# A nanobody against a DUF386 domain-containing protein

The target, a DUF386 domain-containing protein from the Bacteroidota/Chlorobiota group: MYGGATAPPFFFNIKTKASYMILDKLEHHATYAGLGENLKKGFEWLANTYTLDTPEGKYAIDGDEVYAIVTSYKTKPYSEGEFESHKKYLDIQYIPEGEEMICVTGLEHLIPKTDFDFEKDIVFYTGDGEPIRLPEGYFMVLFPQDGHKPGIMTGSERLGVKKVVVKVRC

The starting nanobody, numbered sequentially rather than by an antibody scheme: QVQLQESGGGLVQAGGSLRLSCAASGSTFSRLNFGWYRQAPGKEREFVAAITIRGSTDYADSVKGRFTISRDNAKNTVYLQMNSLKPEDTAVYYCAVADYFADSDLYWGQGTQVTVSS

Folding the sequences together gives this model.
Amino acid sequence: MYGGATAPPFFFNIKTKASYMILDKLEHHATYAGLGENLKKGFEWLANTYTLDTPEGKYAIDGDEVYAIVTSYKTKPYSEGEFESHKKYLDIQYIPEGEEMICVTGLEHLIPKTDFDFEKDIVFYTGDGEPIRLPEGYFMVLFPQDGHKPGIMTGSERLGVKKVVVKVRC
Amino acid sequence: QVQLQESGGGLVQAGGSLRLSCAASGSTFSRLNFGWYRQAPGKEREFVAAITIRGSTDYADSVKGRFTISRDNAKNTVYLQMNSLKPEDTAVYYCAVADYFADSDLYWGQGTQVTVSS
């Protein structure tokens, strides 16, 4: 027995969630300052405090509201990557050295593999997404609705990347 | 809203096979991603397999090589072929879908019992 309203919703833009990731050079960060005070703090830390000499680790920018994670790794094949999303924080993912692909898609195209992990602020998914190149000197802002598979090789080899992820409380 | 109806569960001896079906209605089937999940007594619900609208598939490590997920858009049905069944596969199996215009929560079927005897 089929039940409930079954017709697709009448699709006008008023009811459509638009999924926006942002991709730009770090030097253009001021363009996005008006999106929120926490996001502005994150960008200012990247532009004015972070340097290539900053050691790997976790850095408080504004307590739990804004913090950064500095890491290095080798990129990986698409098949080794995993789609993820975050609910409590958005990401500014910045590449000071190296490059990678980040595959991005809206959550409606993904099937969760895990429950929401409240402590780690993460869900993992199965799905497919559009590979987007994140070059050296660029950042990508990934909002909670942006399912993303980071750290993917741009070519045929696993290459070194330095990455700074700024977590910005929503 | 989508409606999901699982079938095909039952009792089977270890080493045997079952095919689960999930019939979907109330939405455009070819635009939905589907998953199979299972819950054994006293355990958390766990991911088993998924299939995307593009036909890409993924499997939990515990079932890789034994289970196959597929979809038939003409019949609005998703299948889980389960071969080489083990007692550890005993669980209630659930079909799930993400609703395009809802929160990120999965939309679940009622479940179908699979029991694998030694």
């Amino acid at each position: 027995m089929y039940g409930g309203a079954t017709a697709p919703p009448f699709f006008f833009n008023i009811k459509t969630k638009a999924s926006y990731m942002i991709l730009d050079k770090l030097e253009h960060h001021a363009t996005y300052a008006g999106l929120g005070e926490n996001l502005k703090k994150g960008f200012e830390w990247l532009a004015n405090t972070y340097t290539l000499d900053t050691p790997e680790g976790k850095y408080a920018i504004d307590g739990d509201e804004v913090y950064a994670i500095v890491t290095s790794y080798k990129t990986k094949p698409y098949s080794e990557g995993e789609f993820e999303s975050h609910k409590k924080y958005l990401d500014i993912q910045y590449i000071p050295e190296g490059e990678e692909m980040i595959c991005v898609t809206g959550l409606e195209h993904l099937i969760p593999k895990t429950d929401f992990d409240f402590e780690k602020d993460i869900v993992f998914y199965t799905g497919d997404g559009e590979p987007i190149r994140l070059p050296e000197g660029y950042f990508m802002v990934l909002f909670p609705q942006d399912g993303h598979k980071p750290g993917i090789m741009t070519g045929s080899e696993r290459l070194g990347v330095k990455k700074v992820v700024v977590k910005v409380r929503c | 809203q989508v409606q999901l109806q699982e079938s095909g569960g039952g009792l089977v001896q270890a080493g045997g096979s079952l095919r689960l079906s999930c019939a979907a209605s109330g939405s455009t089937f070819s635009r939905l991603n589907f998953g199979w999940y299972r819950q054994a007594p006293g355990k958390e619900r766990e991911f088993v397999a998924a299939i995307t609208i593009r036909g890409s598939t993924d499997y939990a490590d515990s079932v890789k090589g034994r289970f196959t997920i597929s979809r038939d858009n003409a019949k609005n049905t998703v299948y889980l072929q389960m071969n080489s069944l083990k007692p550890e596969d005993t669980a209630v199996y659930y079909c799930a879908v993400a609703d395009y215009f809802a929160d990120s929560d999965l939309y679940w079927g009622q479940g179908t019992q699979v029991t694998v005897s030694s």

All structures and binding outcomes here were predicted by computer, and none was measured.

## The CDR loops and the target's acidic residues

The first candidate carried arginine in place of Tyr100, a CDR3 residue that rested against target Glu108. Predicted affinity was higher, and this design became the baseline. Arg100 lay against the same glutamate, so complementary charge may have helped, although no salt bridge appeared.

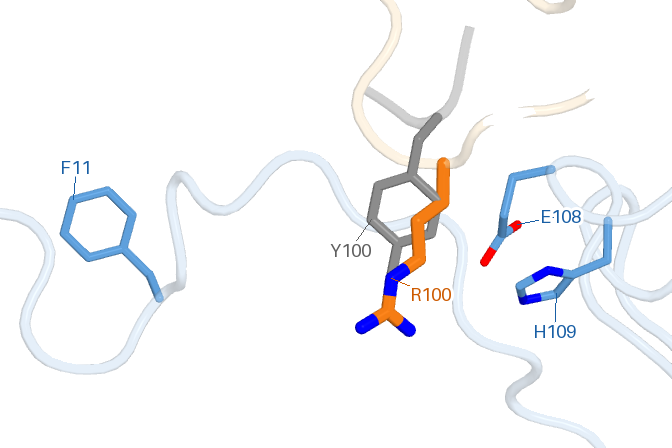
Arginine (orange) in place of Tyr100 (gray), with target Phe11, Glu108 and His109 (blue). Throughout, dashed lines are the polar contacts of just the one model drawn; the text goes by what most predictions agree on, which may be fewer bonds.

The next combined lysine in place of Arg54, glutamate in place of Asp58, phenylalanine in place of Asp99 and threonine in place of Leu106. On the target, Arg54 touched Asp128, Asp58 bonded to Lys113 and Thr126, Asp99 grazed Glu108, and Leu106 met Pro112. The set was computed to be strongly unfavorable. The nanobody could not be placed reliably, and no single substitution could be blamed.

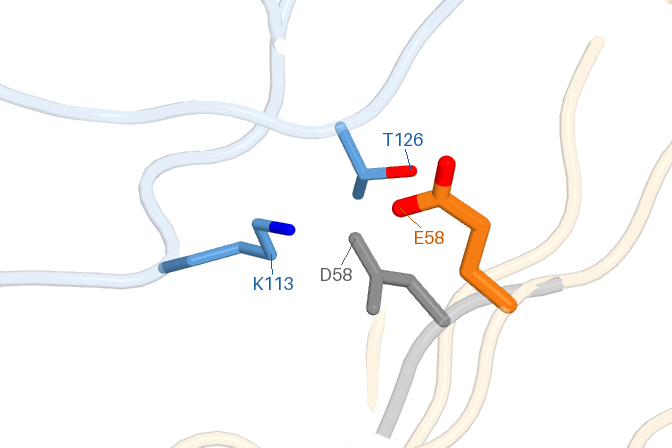
Glutamate in place of Asp58, with target Lys113 and Thr126.

Lysine was tried in place of Thr52, which lay against target Gly127 and hydrogen-bonded to target Asp128. Predicted affinity was far lower, with no dependable binding geometry. Despite the nearby acid, this CDR2 site may have been too confined for a long, charged side chain.

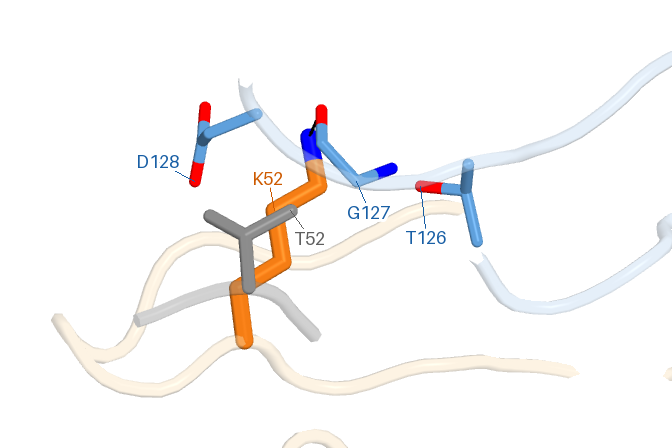
Lysine in place of Thr52, with target Thr126, Gly127 and Asp128.

Glutamate in place of Gly35 came with glycine in place of Ala98. Gly35 had brushed target Ile111, and Ala98 had leaned on target His109. This candidate was predicted to bind much more weakly and found no clear orientation. A charge beside isoleucine or the loss of alanine's methyl group could have been responsible.

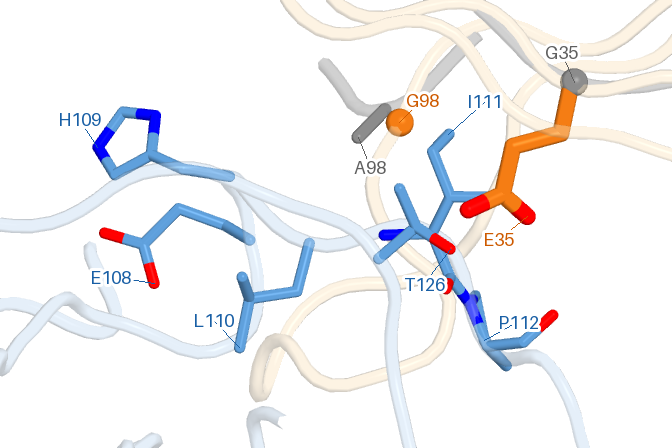
Glycine in place of Ala98 and glutamate in place of Gly35, overlaid on the baseline near target His109 and Ile111.

Another candidate had tyrosine in place of both Ile53, which made no lasting contact, and Asp99, which grazed target Glu108. The pair was computed to be favorable and entered the baseline. Tyr53 just reached target Asp128, while Tyr99 formed a backbone-to-backbone hydrogen bond with target Glu108. Either could have helped, although that bond did not involve the ring.

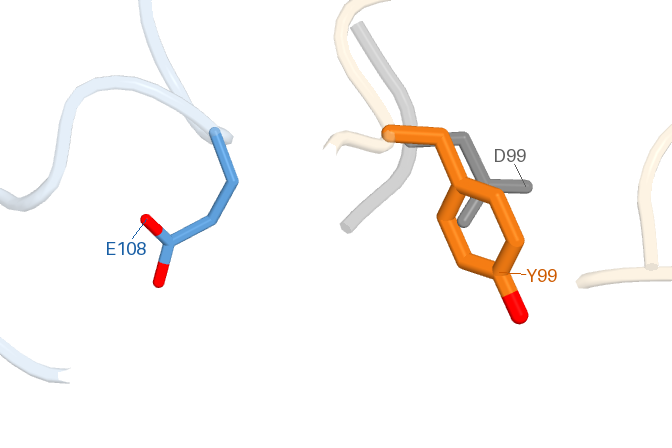
Tyrosine in place of Asp99, with target Glu108.

## CDR2 and the face over target Ile111

Leucine in place of Asp58 altered a residue that formed a salt bridge with target Lys113 and a hydrogen bond with target Thr126. Predicted affinity fell sharply, and no credible complex emerged. Leucine is roughly aspartate's shape but can make neither bond, which suggested that the carboxylate mattered.

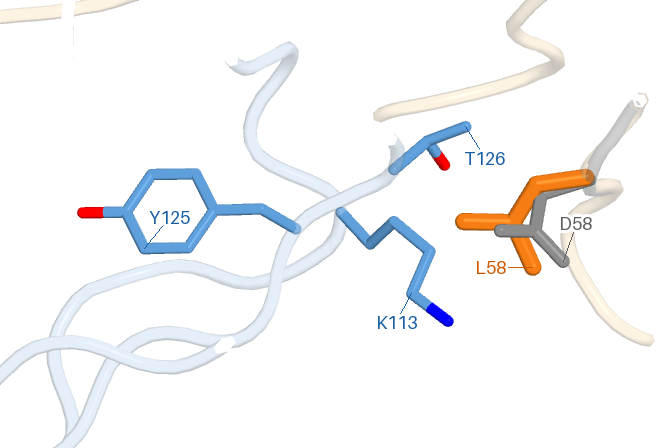
Leucine in place of Asp58, overlaid on the baseline near target Lys113 and Thr126.

Isoleucine then returned in place of Tyr53, which lightly touched target Asp128. The candidate was predicted to bind more weakly, so tyrosine stayed. Ile53 again lacked a steady partner, though the binder's Arg100 gained contact with target His109. Tyrosine thus appeared to contribute in its own right, for reasons its faint contact did not explain.

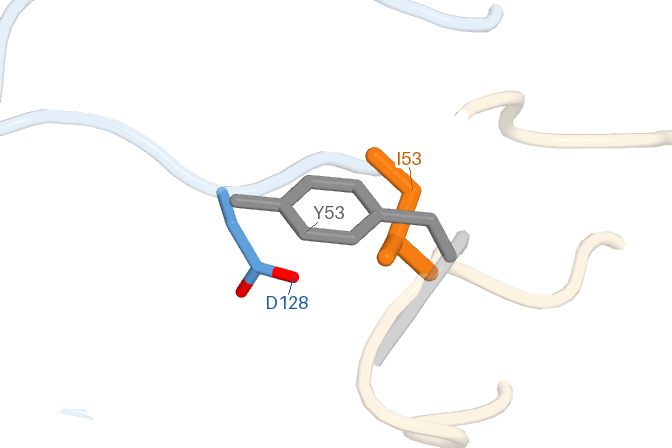
Isoleucine in place of Tyr53, with target Asp128.

Asparagine in place of Arg54, which lay against target Asp128, was paired with phenylalanine in place of Val97, which skimmed target Ile111. Together they were computed to be highly unfavorable, leaving the binding geometry uncertain. Lost positive charge and crowding by the ring were both plausible causes.

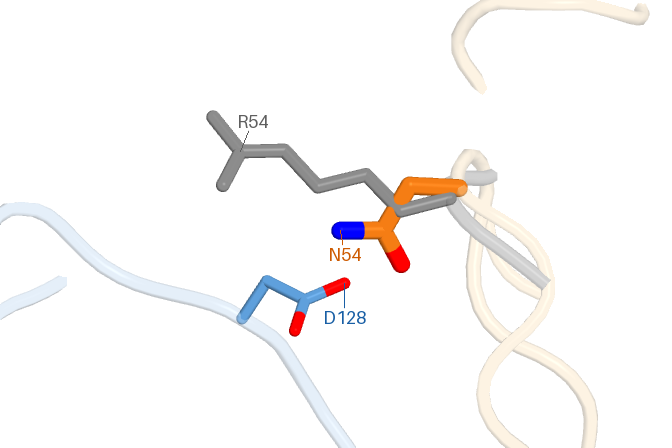
Asparagine in place of Arg54, overlaid on the baseline near target Asp128.

A broader candidate had tyrosine in place of Asn33, glutamate in place of Asp58, phenylalanine in place of Arg100 and glutamate in place of Ala102. On the target, Asn33 hydrogen-bonded to the His109 backbone and touched Ile111, Asp58 held Lys113 and Thr126, and Arg100 grazed Glu108; Ala102 had no regular partner. Predicted affinity was much lower, without a trustworthy pose. Disturbed polar bonds at binder positions 33 and 58 offered one possible explanation.

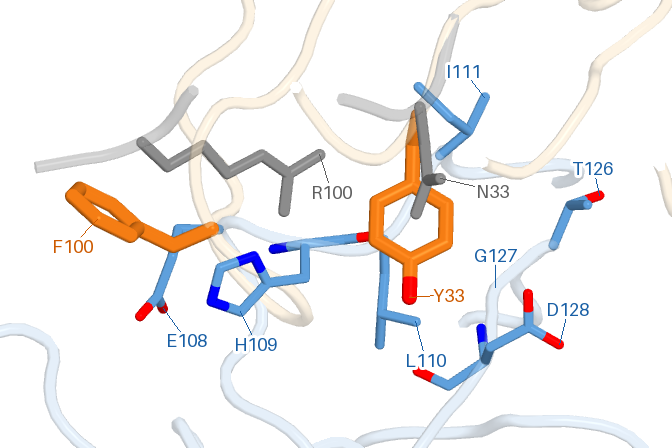
Phenylalanine in place of Arg100 and tyrosine in place of Asn33, overlaid on the baseline near target Glu108, His109 and Ile111.

Next came aspartate in place of Ser56, which brushed target Asp128, and glutamine in place of Asp58, the partner of target Lys113 and Thr126. The nanobody was predicted to bind far more weakly and could not be positioned with confidence. Asp56 may have repelled the target's aspartate, and neutral glutamine could not have kept the salt bridge.

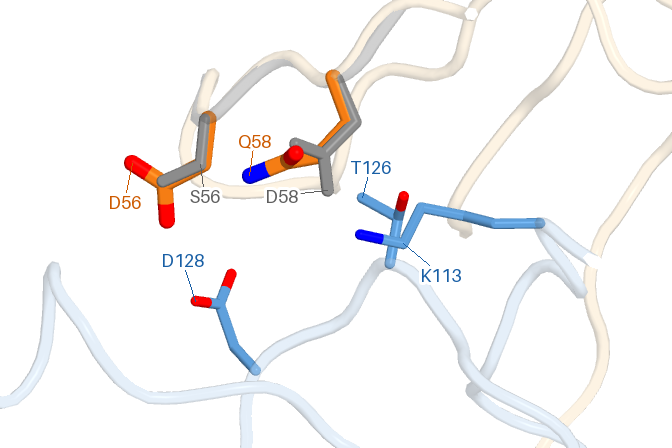
Glutamine in place of Asp58 and aspartate in place of Ser56, overlaid on the baseline near target Lys113, Thr126 and Asp128.

Threonine was tested alone in place of Gly35, which just reached target Ile111. The substitution was computed to be very unfavorable, and no convincing arrangement remained. Taken with the earlier glutamate, this suggested that the position had little room for a side chain.

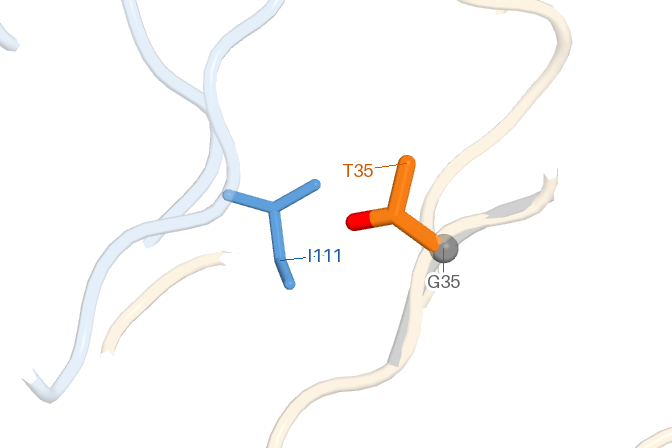
Threonine in place of Gly35, overlaid on the baseline near target Ile111.

## Around target Asp128 and along CDR3

Lysine in place of Arg54, the neighbor of target Asp128, now appeared by itself. Predicted affinity was essentially unchanged, and the baseline kept arginine. Lysine made the same contact, so either long, positive side chain seemed to serve. The second candidate's loss therefore probably arose from its other substitutions.

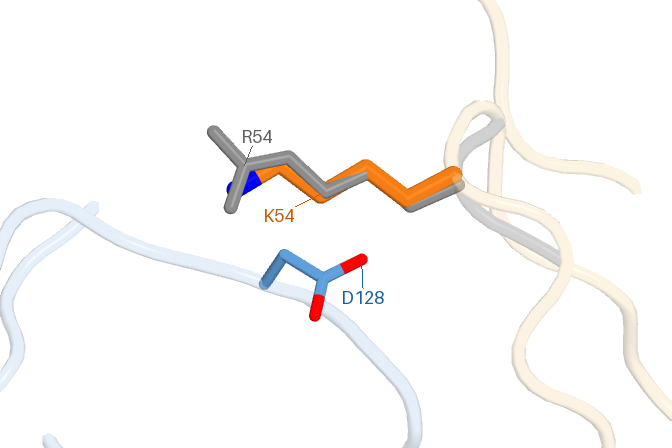
Lysine in place of Arg54, with target Asp128.

Arginine in place of Ser56, at the edge of target Asp128, accompanied tyrosine in place of Asp58, which bonded to target Lys113 and Thr126. Predicted affinity dropped steeply, and the complex was poorly defined. Any attraction offered by arginine may have been outweighed by the lost salt bridge or the added bulk.

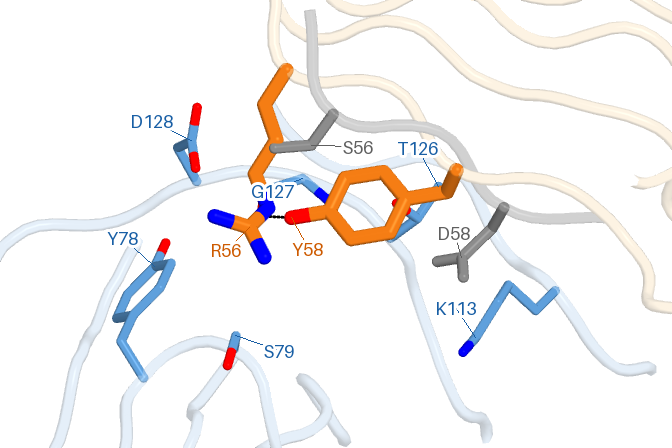
Tyrosine in place of Asp58 and arginine in place of Ser56, with target Tyr78, Lys113, Thr126 and Asp128.

Glycine in place of Arg54 and tyrosine in place of Arg100 changed residues that respectively touched target Asp128 and grazed target Glu108. This candidate was predicted to bind much more weakly. The nanobody shifted, with Gly54 scarcely reaching target Asp128 and Tyr100 lying against target Lys17. Removing positive charge near both acids may have contributed.

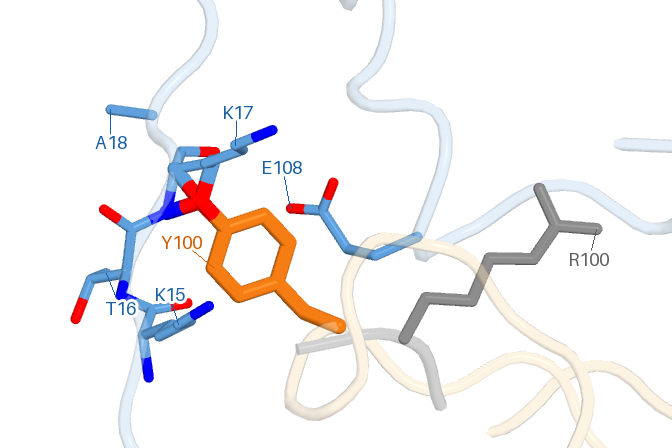
Tyrosine in place of Arg100, with the baseline overlaid on the new pose near target Lys17 and Glu108.

Isoleucine went in place of Thr52, Ser56 and Tyr99, and glutamate in place of Asp103. On the target, Thr52 touched Gly127 and hydrogen-bonded to Asp128, Ser56 brushed Asp128, and Tyr99 bonded to the Glu108 backbone; Asp103 had no persistent contact. The candidate was predicted to bind more tightly and became the baseline.

In a shifted pose, Ile52 covered target Thr126 and Gly127, Ile56 lay against target Asp128, Ile99 kept the backbone bond, and Glu103 grazed target Lys15. The binder's Arg54 now formed a salt bridge with target Asp128, while Asp58 lost its packing against target Lys113 but kept their salt bridge. Binder Asp105 met target Leu107 and approached the like charge of target Glu108. Added packing and the new bridge may have outweighed the costs, but no substitution could be credited alone.

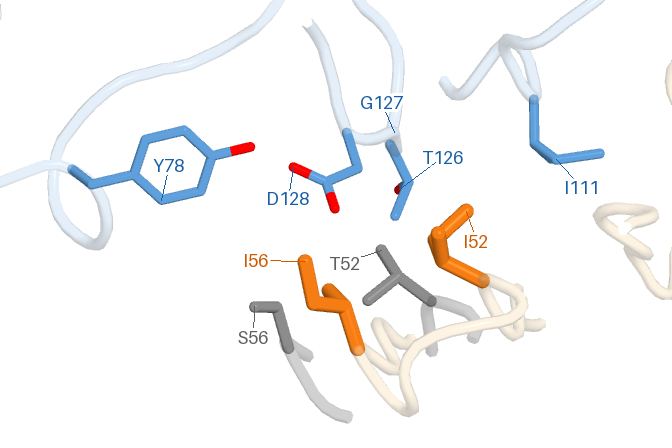
Isoleucine in place of Thr52 and Ser56, with target Thr126, Gly127 and Asp128.

Valine in place of Phe34 was combined with glycine in place of Ala98, threonine in place of Asp105 and alanine in place of Leu106. On the target, Phe34 skimmed Ile111, Ala98 met His109, Asp105 touched Leu107 and Glu108, and Leu106 rested on Pro112. The combination was computed to be strongly unfavorable and gave no reliable complex. Trimming nonpolar side chains may have removed packing at the interface or within the nanobody.

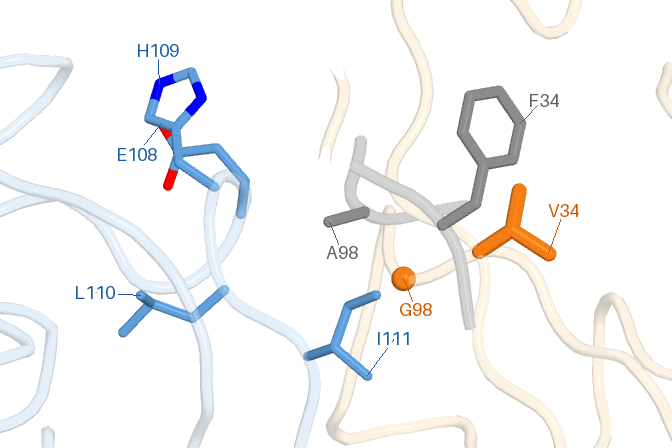
Glycine in place of Ala98 and valine in place of Phe34, with target His109 and Ile111.

## The whole interface

The best design carried Ile52, Tyr53, Ile56, Ile99, Arg100 and Glu103. Its predicted affinity was far higher than that of the starting nanobody, and its interface was modelled with confidence.

Its sequence: QVQLQESGGGLVQAGGSLRLSCAASGSTFSRLNFGWYRQAPGKEREFVAAIIYRGITDYADSVKGRFTISRDNAKNTVYLQMNSLKPEDTAVYYCAVAIRFAESDLYWGQGTQVTVSS

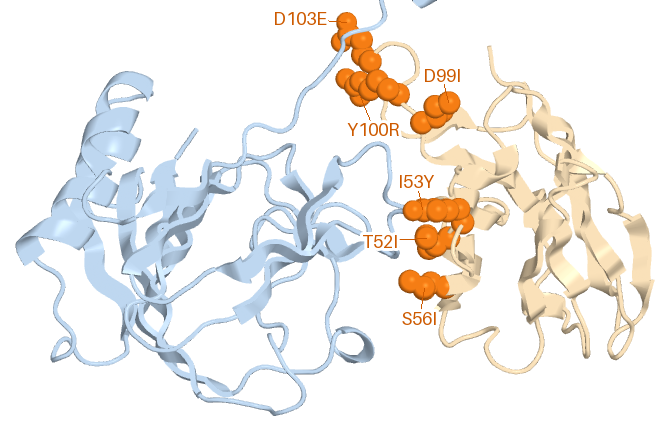
The final complex, with the target pale blue, the binder pale orange and the substituted side chains as orange spheres.

The predictions favored aspartate at binder position 58, bonded to target Lys113 and Thr126. Every candidate that replaced it fared far worse, although only leucine was tested alone. They also favored glycine at position 35, beside target Ile111. Around that isoleucine lay the binder's Asn33, Tyr37, Phe47 and Ala50, the first two also hydrogen-bonding to the target backbone.

Near target Asp128, the preferred binder had tyrosine at 53, arginine or lysine at 54 and, as part of a joint change, isoleucines at 52 and 56. In CDR3, it kept a backbone bond from position 99 to target Glu108, arginine rather than tyrosine at 100, and nonpolar contacts from Ala98 and Leu106 to target His109 and Pro112. The predictions argued most directly against losing the carboxylate at binder position 58, adding bulk at 35 and placing lysine at 52.